# Editing an antibody Fv against a DUF465 domain-containing protein

The target is a DUF465 domain-containing protein from a Gammaproteobacteria bacterium.

Target sequence, whose residues appear below without a chain tag: MSKAKPDPIHHRIRHLVSRFPDREEIIRKLHVTNVNFEALCDRYHQVSEEIEGLHRQGGAAVEDIDALKHRRAALEEELMGMMSAGTRI

Starting Fv, numbered sequentially along each chain and tagged HC (heavy) or LC (light): VH: QVQLQQPGAELVKPGTSMKLSCKASGYTITSSSMHWVKQRPGQGLEWIGMIYARVDYIKYNENFKSKATLTVDKSSSTAYMQFSSLTSEDSAVYYCVRNYYDNVNGLNFFDYWGQGTTLTVSS VL: DIVLTQSPASLAVSLGQRATISCRASESLNYLGENYLHWYQQKPGQPPKLLIFRASNLQSGIPVRFSGSGSRTDFTLTINPVEADDVATYYCHQVKNGIPTFGSGTKLEIK

Computed backbone of the complex, before any changes:
Amino acid sequence: MSKAKPDPIHHRIRHLVSRFPDREEIIRKLHVTNVNFEALCDRYHQVSEEIEGLHRQGGAAVEDIDALKHRRAALEEELMGMMSAGTRI
Amino acid sequence: QVQLQQPGAELVKPGTSMKLSCKASGYTITSSSMHWVKQRPGQGLEWIGMIYARVDYIKYNENFKSKATLTVDKSSSTAYMQFSSLTSEDSAVYYCVRNYYDNVNGLNFFDYWGQGTTLTVSS
Amino acid sequence: DIVLTQSPASLAVSLGQRATISCRASESLNYLGENYLHWYQQKPGQPPKLLIFRASNLQSGIPVRFSGSGSRTDFTLTINPVEADDVATYYCHQVKNGIPTFGSGTKLEIK
């Protein structure tokens, strides 16, 4: 009898899954099978953690948080493009 | 078309550092991850690491973390791998290779390889 | 890291015969019904070239005498019939979990 299997990527994708809750299956598939997607996900995680950290401090400049949110939005567009059914020709 | 140009050979002394180049043409170097692979004479292929310059993301094989540093100069479309403190165990052919992906068709593989640089570390 | 064990290390095959190369993975390469194992050919003095992707899919431009089979941990590359142009070393390769690894290689010679 084994204990519950560890979920080694859960933490790394939690922000992305929270943003796109209906897409967890494709997010997990691409994270495992596509090194470019994994790279974008890890960067997305890092930016999201930084935004959370600044919110917890309460003293961060508004423009610093806004700059990070723009970076995150750009990453979201790329990640959505990779998750879509579009054909690359 | 897509090409990855590498110098053919480099001869260096032990204990020195060395920077191997890989010039990409025929595509935008930031559009895909660049990978580096080591092949010792008569032996197999070892993955060293990757850099995805679009997002400044680098991942290393643990066996190479203290040995190699990966960078990309976007303006010259050139990827680099720098060695610290070379030894005879570093004598090998080193390939740069582009990772191709297509999530619709489930494609994720190394499609274009450089010709390789033969590095000889000799006292 | 996922270890890929190839066998045999080398083989000699007569022209027109069948060559069979095995690759065994230290853990399953199956993910959601697909097997993420690839086969590469490396001719002497050249970089590797992709032959087969996701266990059994033939890359564009590769002759149909190359085929791949297997699932989970056990995979096979078949060359039938073997031609002189097939003298090379063959590698299996995987990228599951974001750390690519290669098999040890199988050298094919004509006897």

All structures and outcomes here are computed predictions, not measurements.

## CDR-H3 and CDR-L1, from Ala85 to Thr33

The first design, HC V104E, replaces a valine resting against the target's Ala85. Predicted binding holds steady versus the starting Fv, which remains the current lead. The glutamate only grazes Ala85, and HC Ser32 picks up a hydrogen bond to Asn36. This small hydrophobic contact seems dispensable.

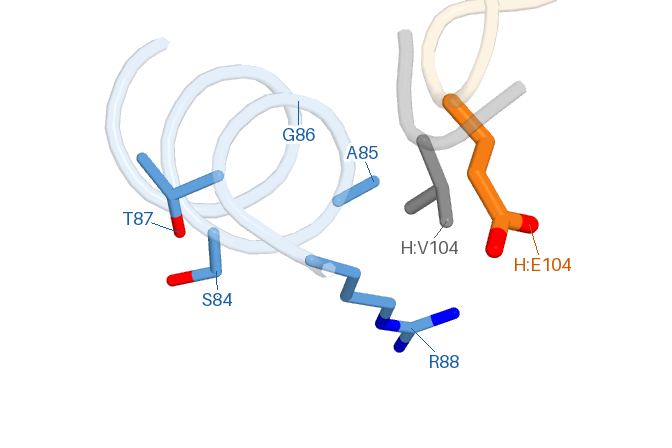
HC V104E near Ala85 and Arg88, with the old side chain gray, the new one orange and target residues blue. In every panel, a dashed line is a polar contact in that particular model; a bond that most other predictions lack is treated as absent in the text.

HC N108K/LC Y31K changes an asparagine that touches Thr33 and Asn34 and hydrogen-bonds to the Thr33 backbone, plus a tyrosine lying against Arg28, Lys29 and Val32. Predicted affinity goes down. The complex cannot be modelled reliably. A lysine facing Arg28 and Lys29 could be repelled, but either edit may be responsible.

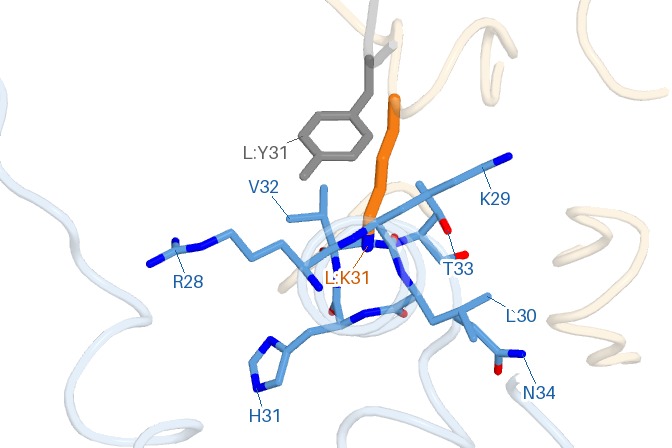
LC Y31K, laid onto the earlier design's pose, beside Arg28, Lys29 and Val32.

HC N108D alters that same Thr33-bonded asparagine alone. Against the current lead, it is predicted to be equivalent. The aspartate still touches Thr33 and Asn34 and now reaches Val35, moving its hydrogen bond to that residue's backbone, while HC Val104 leaves Ala85. One backbone bond apparently substitutes for another.

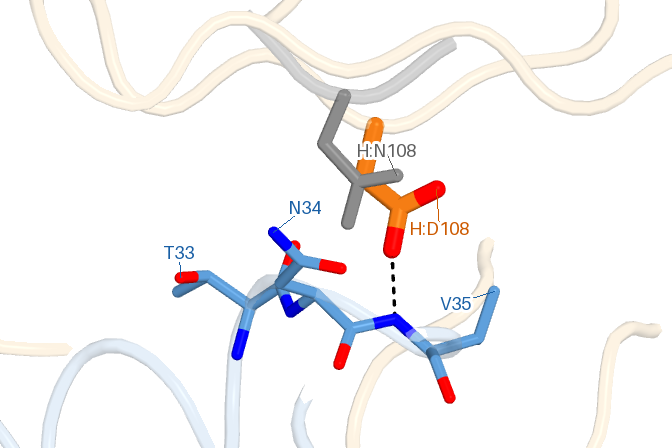
HC N108D beside Thr33, Asn34 and Val35.

## The Asn36 helix and the surrounding loops

HC Y52H/LC Y31R replaces two tyrosines, the first covering Asn36, Ala39 and Leu40, the second Arg28, Lys29 and Val32. Predicted binding deteriorates, and no dependable pose emerges. Histidine offers less hydrophobic surface, and arginine adds positive charge near a basic patch, so both are suspects.

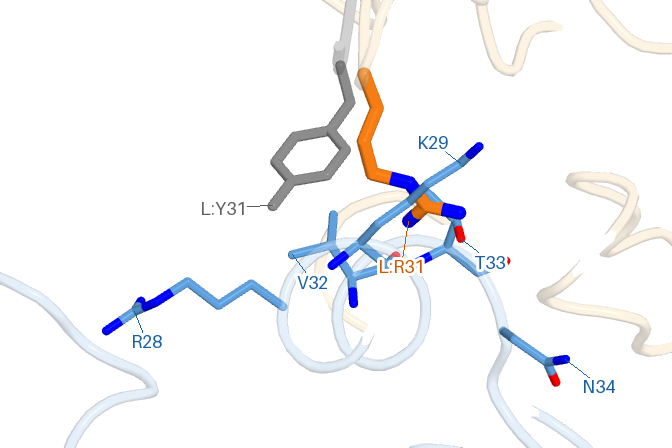
LC Y31R, laid onto the earlier design's pose, near Arg28, Lys29 and Val32.

HC S33M edits a serine that hydrogen-bonds to Asn36 through both backbone and side chain. Computed affinity falls. There is no trustworthy pose to inspect, but methionine lacks the hydroxyl and is probably too bulky for so close an approach.

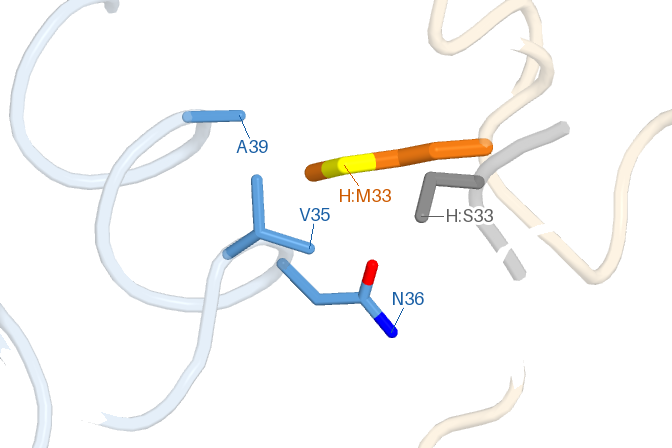
HC S33M with Val35, Asn36 and Ala39.

HC D102N neutralizes an aspartate with no lasting contact to the target. The prediction is equivalent to the current lead. The asparagine finds no partner either. Nearby, HC Asn103 trades Leu30 for Ala85, which HC Val104 releases. The charge appears to matter little here.

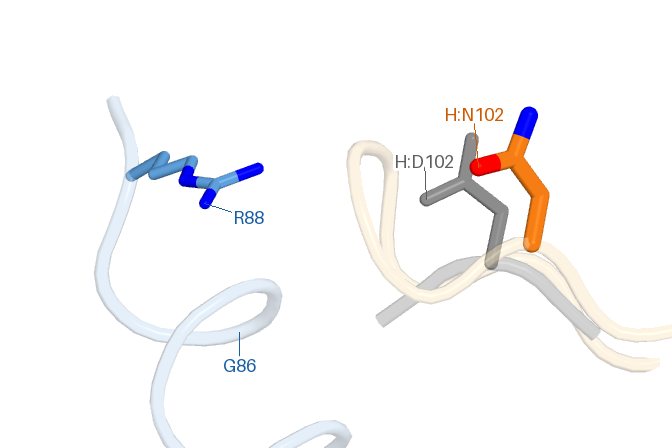
HC D102N with Gly86 and Arg88.

HC S33N/LC Y31F revisits the serine bonded to Asn36 and the tyrosine against Arg28, Lys29 and Val32. Modelled binding deteriorates, leaving the docking uncertain. Asparagine, like methionine, may crowd Asn36, though the loss of the tyrosine hydroxyl could also contribute.

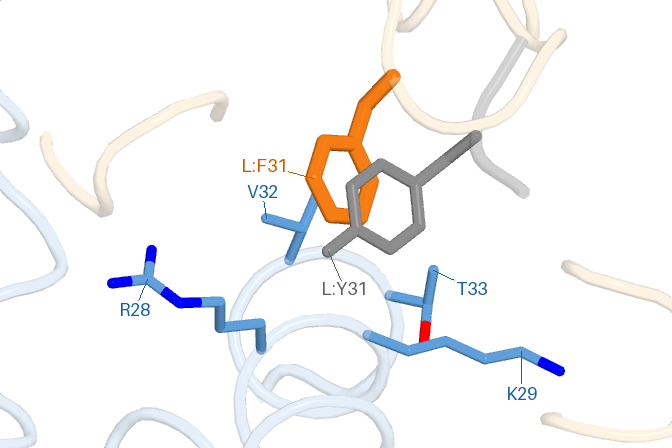
LC Y31F near Arg28, Lys29, Val32 and Thr33.

## Val35, Asn34 and the Leu40 surface

LC L32D/LC V95L changes a leucine leaning on Lys29 and a valine that just brushes Val32 and Val35. Predicted affinity goes up, and this design becomes the current lead. LC Leu95 now sits against Val35, while LC Asp32 hardly reaches Lys29. The LC Gly98 backbone gains a hydrogen bond to Glu38 and HC Tyr57 meets Arg43, although LC Tyr31 leaves Arg28 and HC Val104 leaves Ala85. The longer leucine plausibly fills a hydrophobic gap and the acid may suit its basic surroundings, but their contributions cannot be separated.

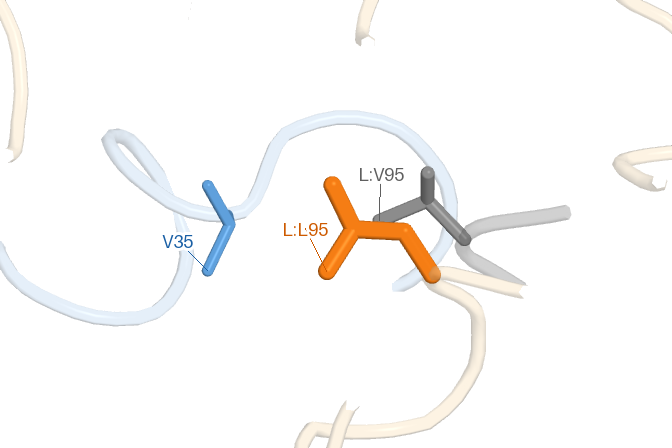
LC V95L beside Val35.

HC Y101F/LC Y36Q replaces one tyrosine spanning Asn34, Asn36 and Met82 and another touching Thr33. Against the new lead, predicted binding is weaker. HC Phe101 keeps only Asn34, LC Gln36 still touches Thr33, and HC His35 loses Val35. The hydroxyl of HC Tyr101 may help seat its ring among polar neighbors, though the LC edit could share the blame.

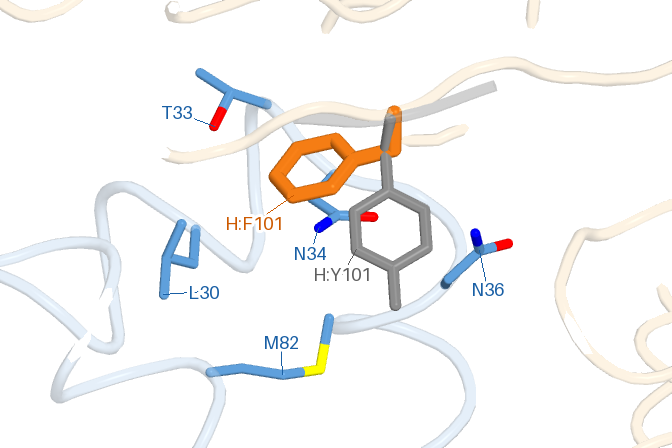
HC Y101F among Asn34, Asn36 and Met82.

HC V55I enlarges a valine that contacts Leu40 and Leu75 and hydrogen-bonds through its backbone to Arg43. Predicted binding improves, so the edit joins LC L32D/LC V95L in the current lead. The isoleucine keeps Leu40 and the Arg43 bond but exchanges Leu75 for Ala39. The HC Asp56 backbone also bonds to Arg43, and HC Val104 returns to Ala85. The extra carbon probably fits this hydrophobic helix face more snugly while preserving valine's branched shape.

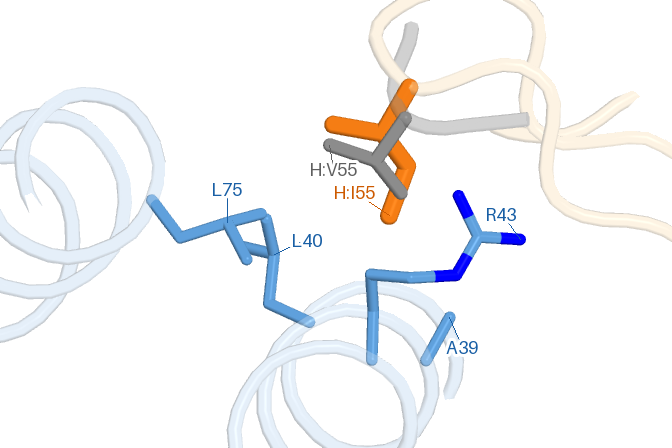
HC V55I with Ala39, Leu40, Arg43 and Leu75.

LC Y31E/LC L95V replaces the tyrosine now lying on Lys29 and Val32 and reverts the leucine against Val35. Computed affinity drops sharply. LC Glu31 touches Val32 and Thr33 but forms no salt bridge with Lys29, while LC Val95 still reaches Val35. Complementary charge seems a poor substitute for the ring's broad surface, but the reversion may account for part of the loss.

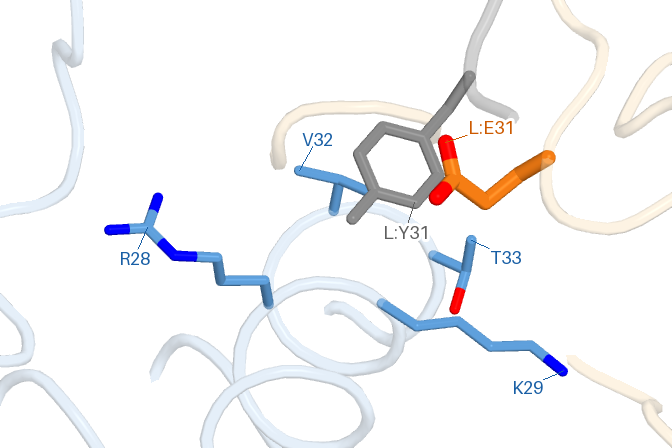
LC Y31E near Lys29, Val32 and Thr33.

## CDR-H3 along the Thr33 to Asn36 stretch

HC V104E/HC N108D puts acids in place of the valine on Ala85 and the asparagine bonded to Thr33. The design is predicted to be weaker than the current lead. HC Glu104 forms a salt bridge with Arg88, as LC Asp32 does with Lys29. HC Asp108 bonds to the Val35 backbone but leaves Thr33, and HC Ser32 loses its bond to Asn36. The new salt bridges, probably exposed to solvent, seem not to compensate.

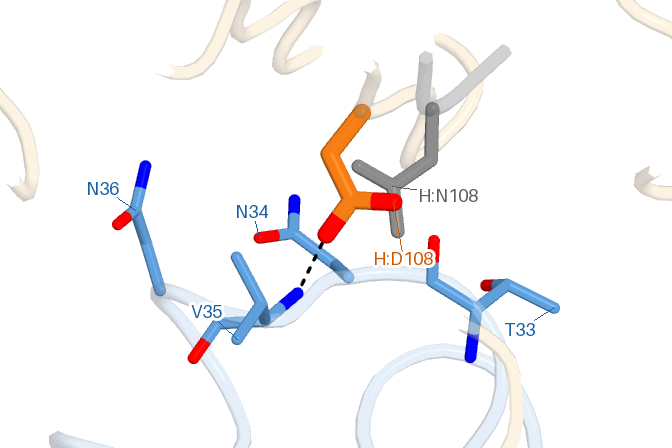
HC N108D with Thr33, Asn34, Val35 and Asn36.

Next, HC N108D alone replaces the Thr33-bonded asparagine in the current lead. Predicted binding deteriorates. The aspartate again bonds to the Val35 backbone, HC Ser32 loses its Asn36 bond, and HC Arg54 lies less closely against Glu78. In the starting Fv, where this edit was neutral, the aspartate kept touching Thr33. Here it does not, which may explain the difference and could also account for the previous design's decline.

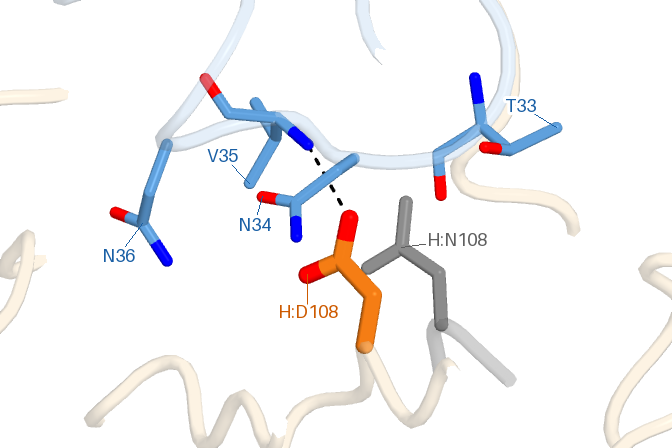
HC N108D, made alone, along Thr33 to Asn36.

HC N99L/HC N108D changes the Thr33-bonded asparagine together with another that touches Val35 and hydrogen-bonds to Asn36. Modelled affinity is down. HC Leu99 keeps Val35 but cannot make the Asn36 bond, and HC Asp108 once more leaves Thr33 to bond to the Val35 backbone. Since the aspartate is unfavorable by itself in this lead, the leucine need not be at fault.

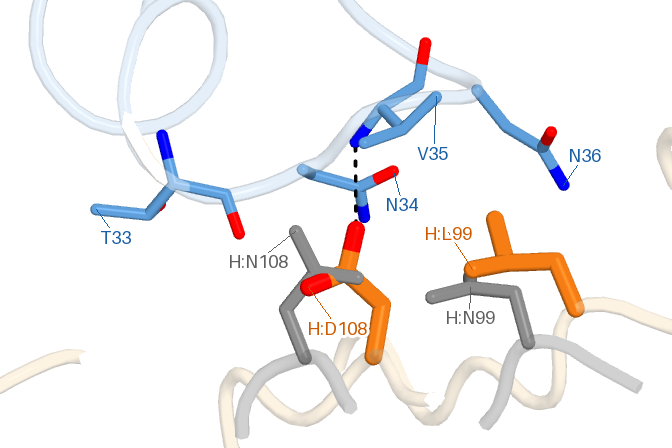
HC N99L and HC N108D beside Thr33, Asn34, Val35 and Asn36.

## The CDR-L3 base and the heavy-chain face

LC P100A replaces a proline that makes no persistent contact with the target. Against the current lead, it is predicted to be weaker. The alanine makes none either, and HC Asn103 even gains a bond to the Met82 backbone, so the contacts do not explain the result. Proline's rigid ring may hold CDR-L3 in shape.

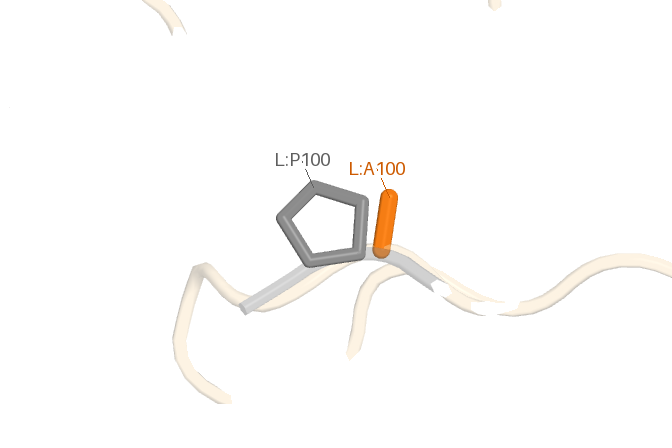
LC P100A, with no target residue close enough to be drawn.

HC N99L/HC V104E edits the asparagine at Val35 and Asn36 and the valine on Ala85. Predicted binding holds steady, and the lead is unchanged. HC Leu99 lies against both Val35 and Asn36, and HC Glu104 touches Ala85, though HC His35 loses Val35. Close packing may make up for the missing hydrogen bond to Asn36.

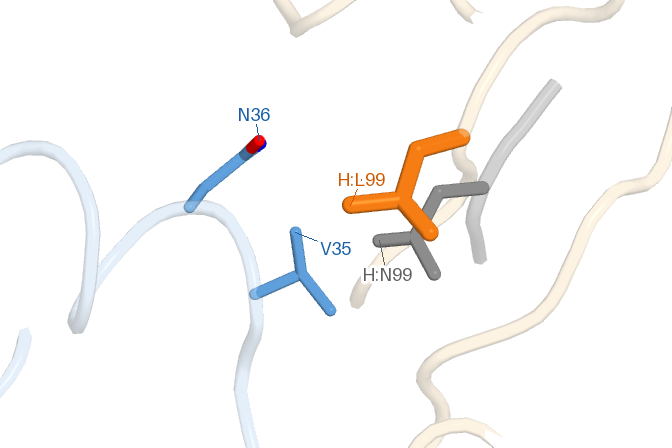
HC N99L beside Val35 and Asn36.

HC Y52A/HC V104M removes the ring covering Asn36 and Leu40 and lengthens the valine on Ala85. Computed affinity falls steeply. HC Ala52 no longer reaches the target, while HC Met104 keeps Ala85. HC Ser32, HC His35 and HC Asp56 also lose their respective contacts with Asn36, Val35 and Arg43. A gap left by the tyrosine is the likelier cause, although neither edit was tried alone.

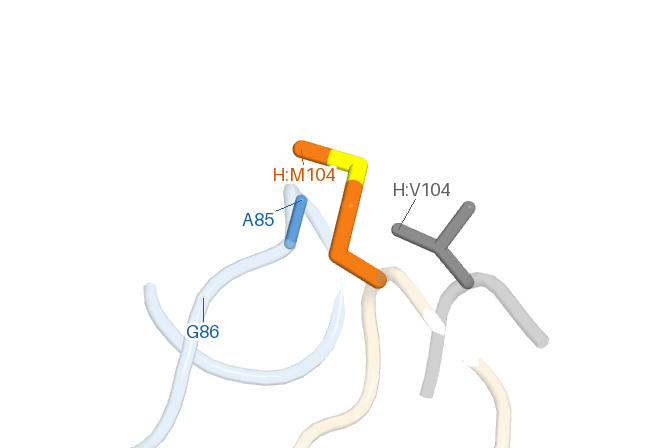
HC V104M near Ala85 and Gly86.

## What the target wants from a binder

The best design carries HC V55I with LC L32D/LC V95L. It is predicted to bind far better than the starting Fv, with moderate confidence in the modelled interface.

Final sequence: VH: QVQLQQPGAELVKPGTSMKLSCKASGYTITSSSMHWVKQRPGQGLEWIGMIYARIDYIKYNENFKSKATLTVDKSSSTAYMQFSSLTSEDSAVYYCVRNYYDNVNGLNFFDYWGQGTTLTVSS VL: DIVLTQSPASLAVSLGQRATISCRASESLNYDGENYLHWYQQKPGQPPKLLIFRASNLQSGIPVRFSGSGSRTDFTLTINPVEADDVATYYCHQLKNGIPTFGSGTKLEIK

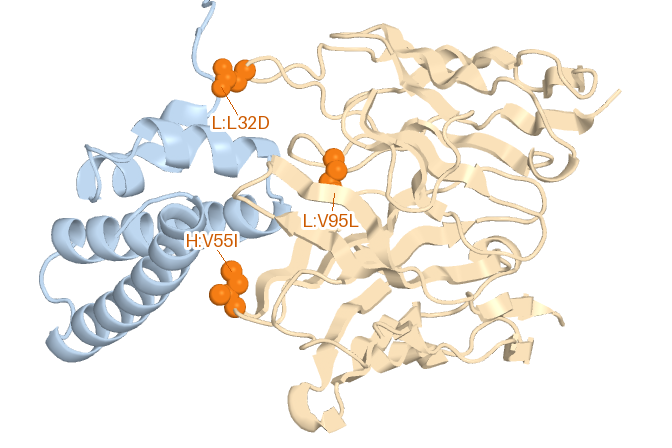
The whole final complex, with the target pale blue, the binder pale orange and the side chains that differ from the start as orange spheres.

The predictions favor a close fit along the target from Val32 to Arg43. Asn36 is the polar hub, hydrogen-bonded by HC Ser32, HC Ser33 and HC Asn99. Of these, HC position 33 seems to need a small hydroxyl side chain, while HC position 99 can accommodate leucine. Hydrophobic surfaces suit modestly larger aliphatic residues: isoleucine at HC position 55 against Ala39 and Leu40, and leucine at LC position 95 against Val35, the latter gained together with LC Asp32.

The predictions also favor keeping HC Tyr52, HC Tyr101, LC Tyr31 and LC Tyr36, though each was only replaced alongside another edit. HC Asn108 is the preferred partner for the Thr33 backbone, and LC Pro100 seems to help without touching the target. Salt bridges from HC Arg54 to Glu78 and HC Lys59 to Glu38 persist but were never tested, while HC positions 102 and 104 look tolerant.

The changes to avoid, on these predictions, are added bulk at HC position 33, trading aromatic rings for small or charged side chains, and giving up a close fit to gain a peripheral salt bridge.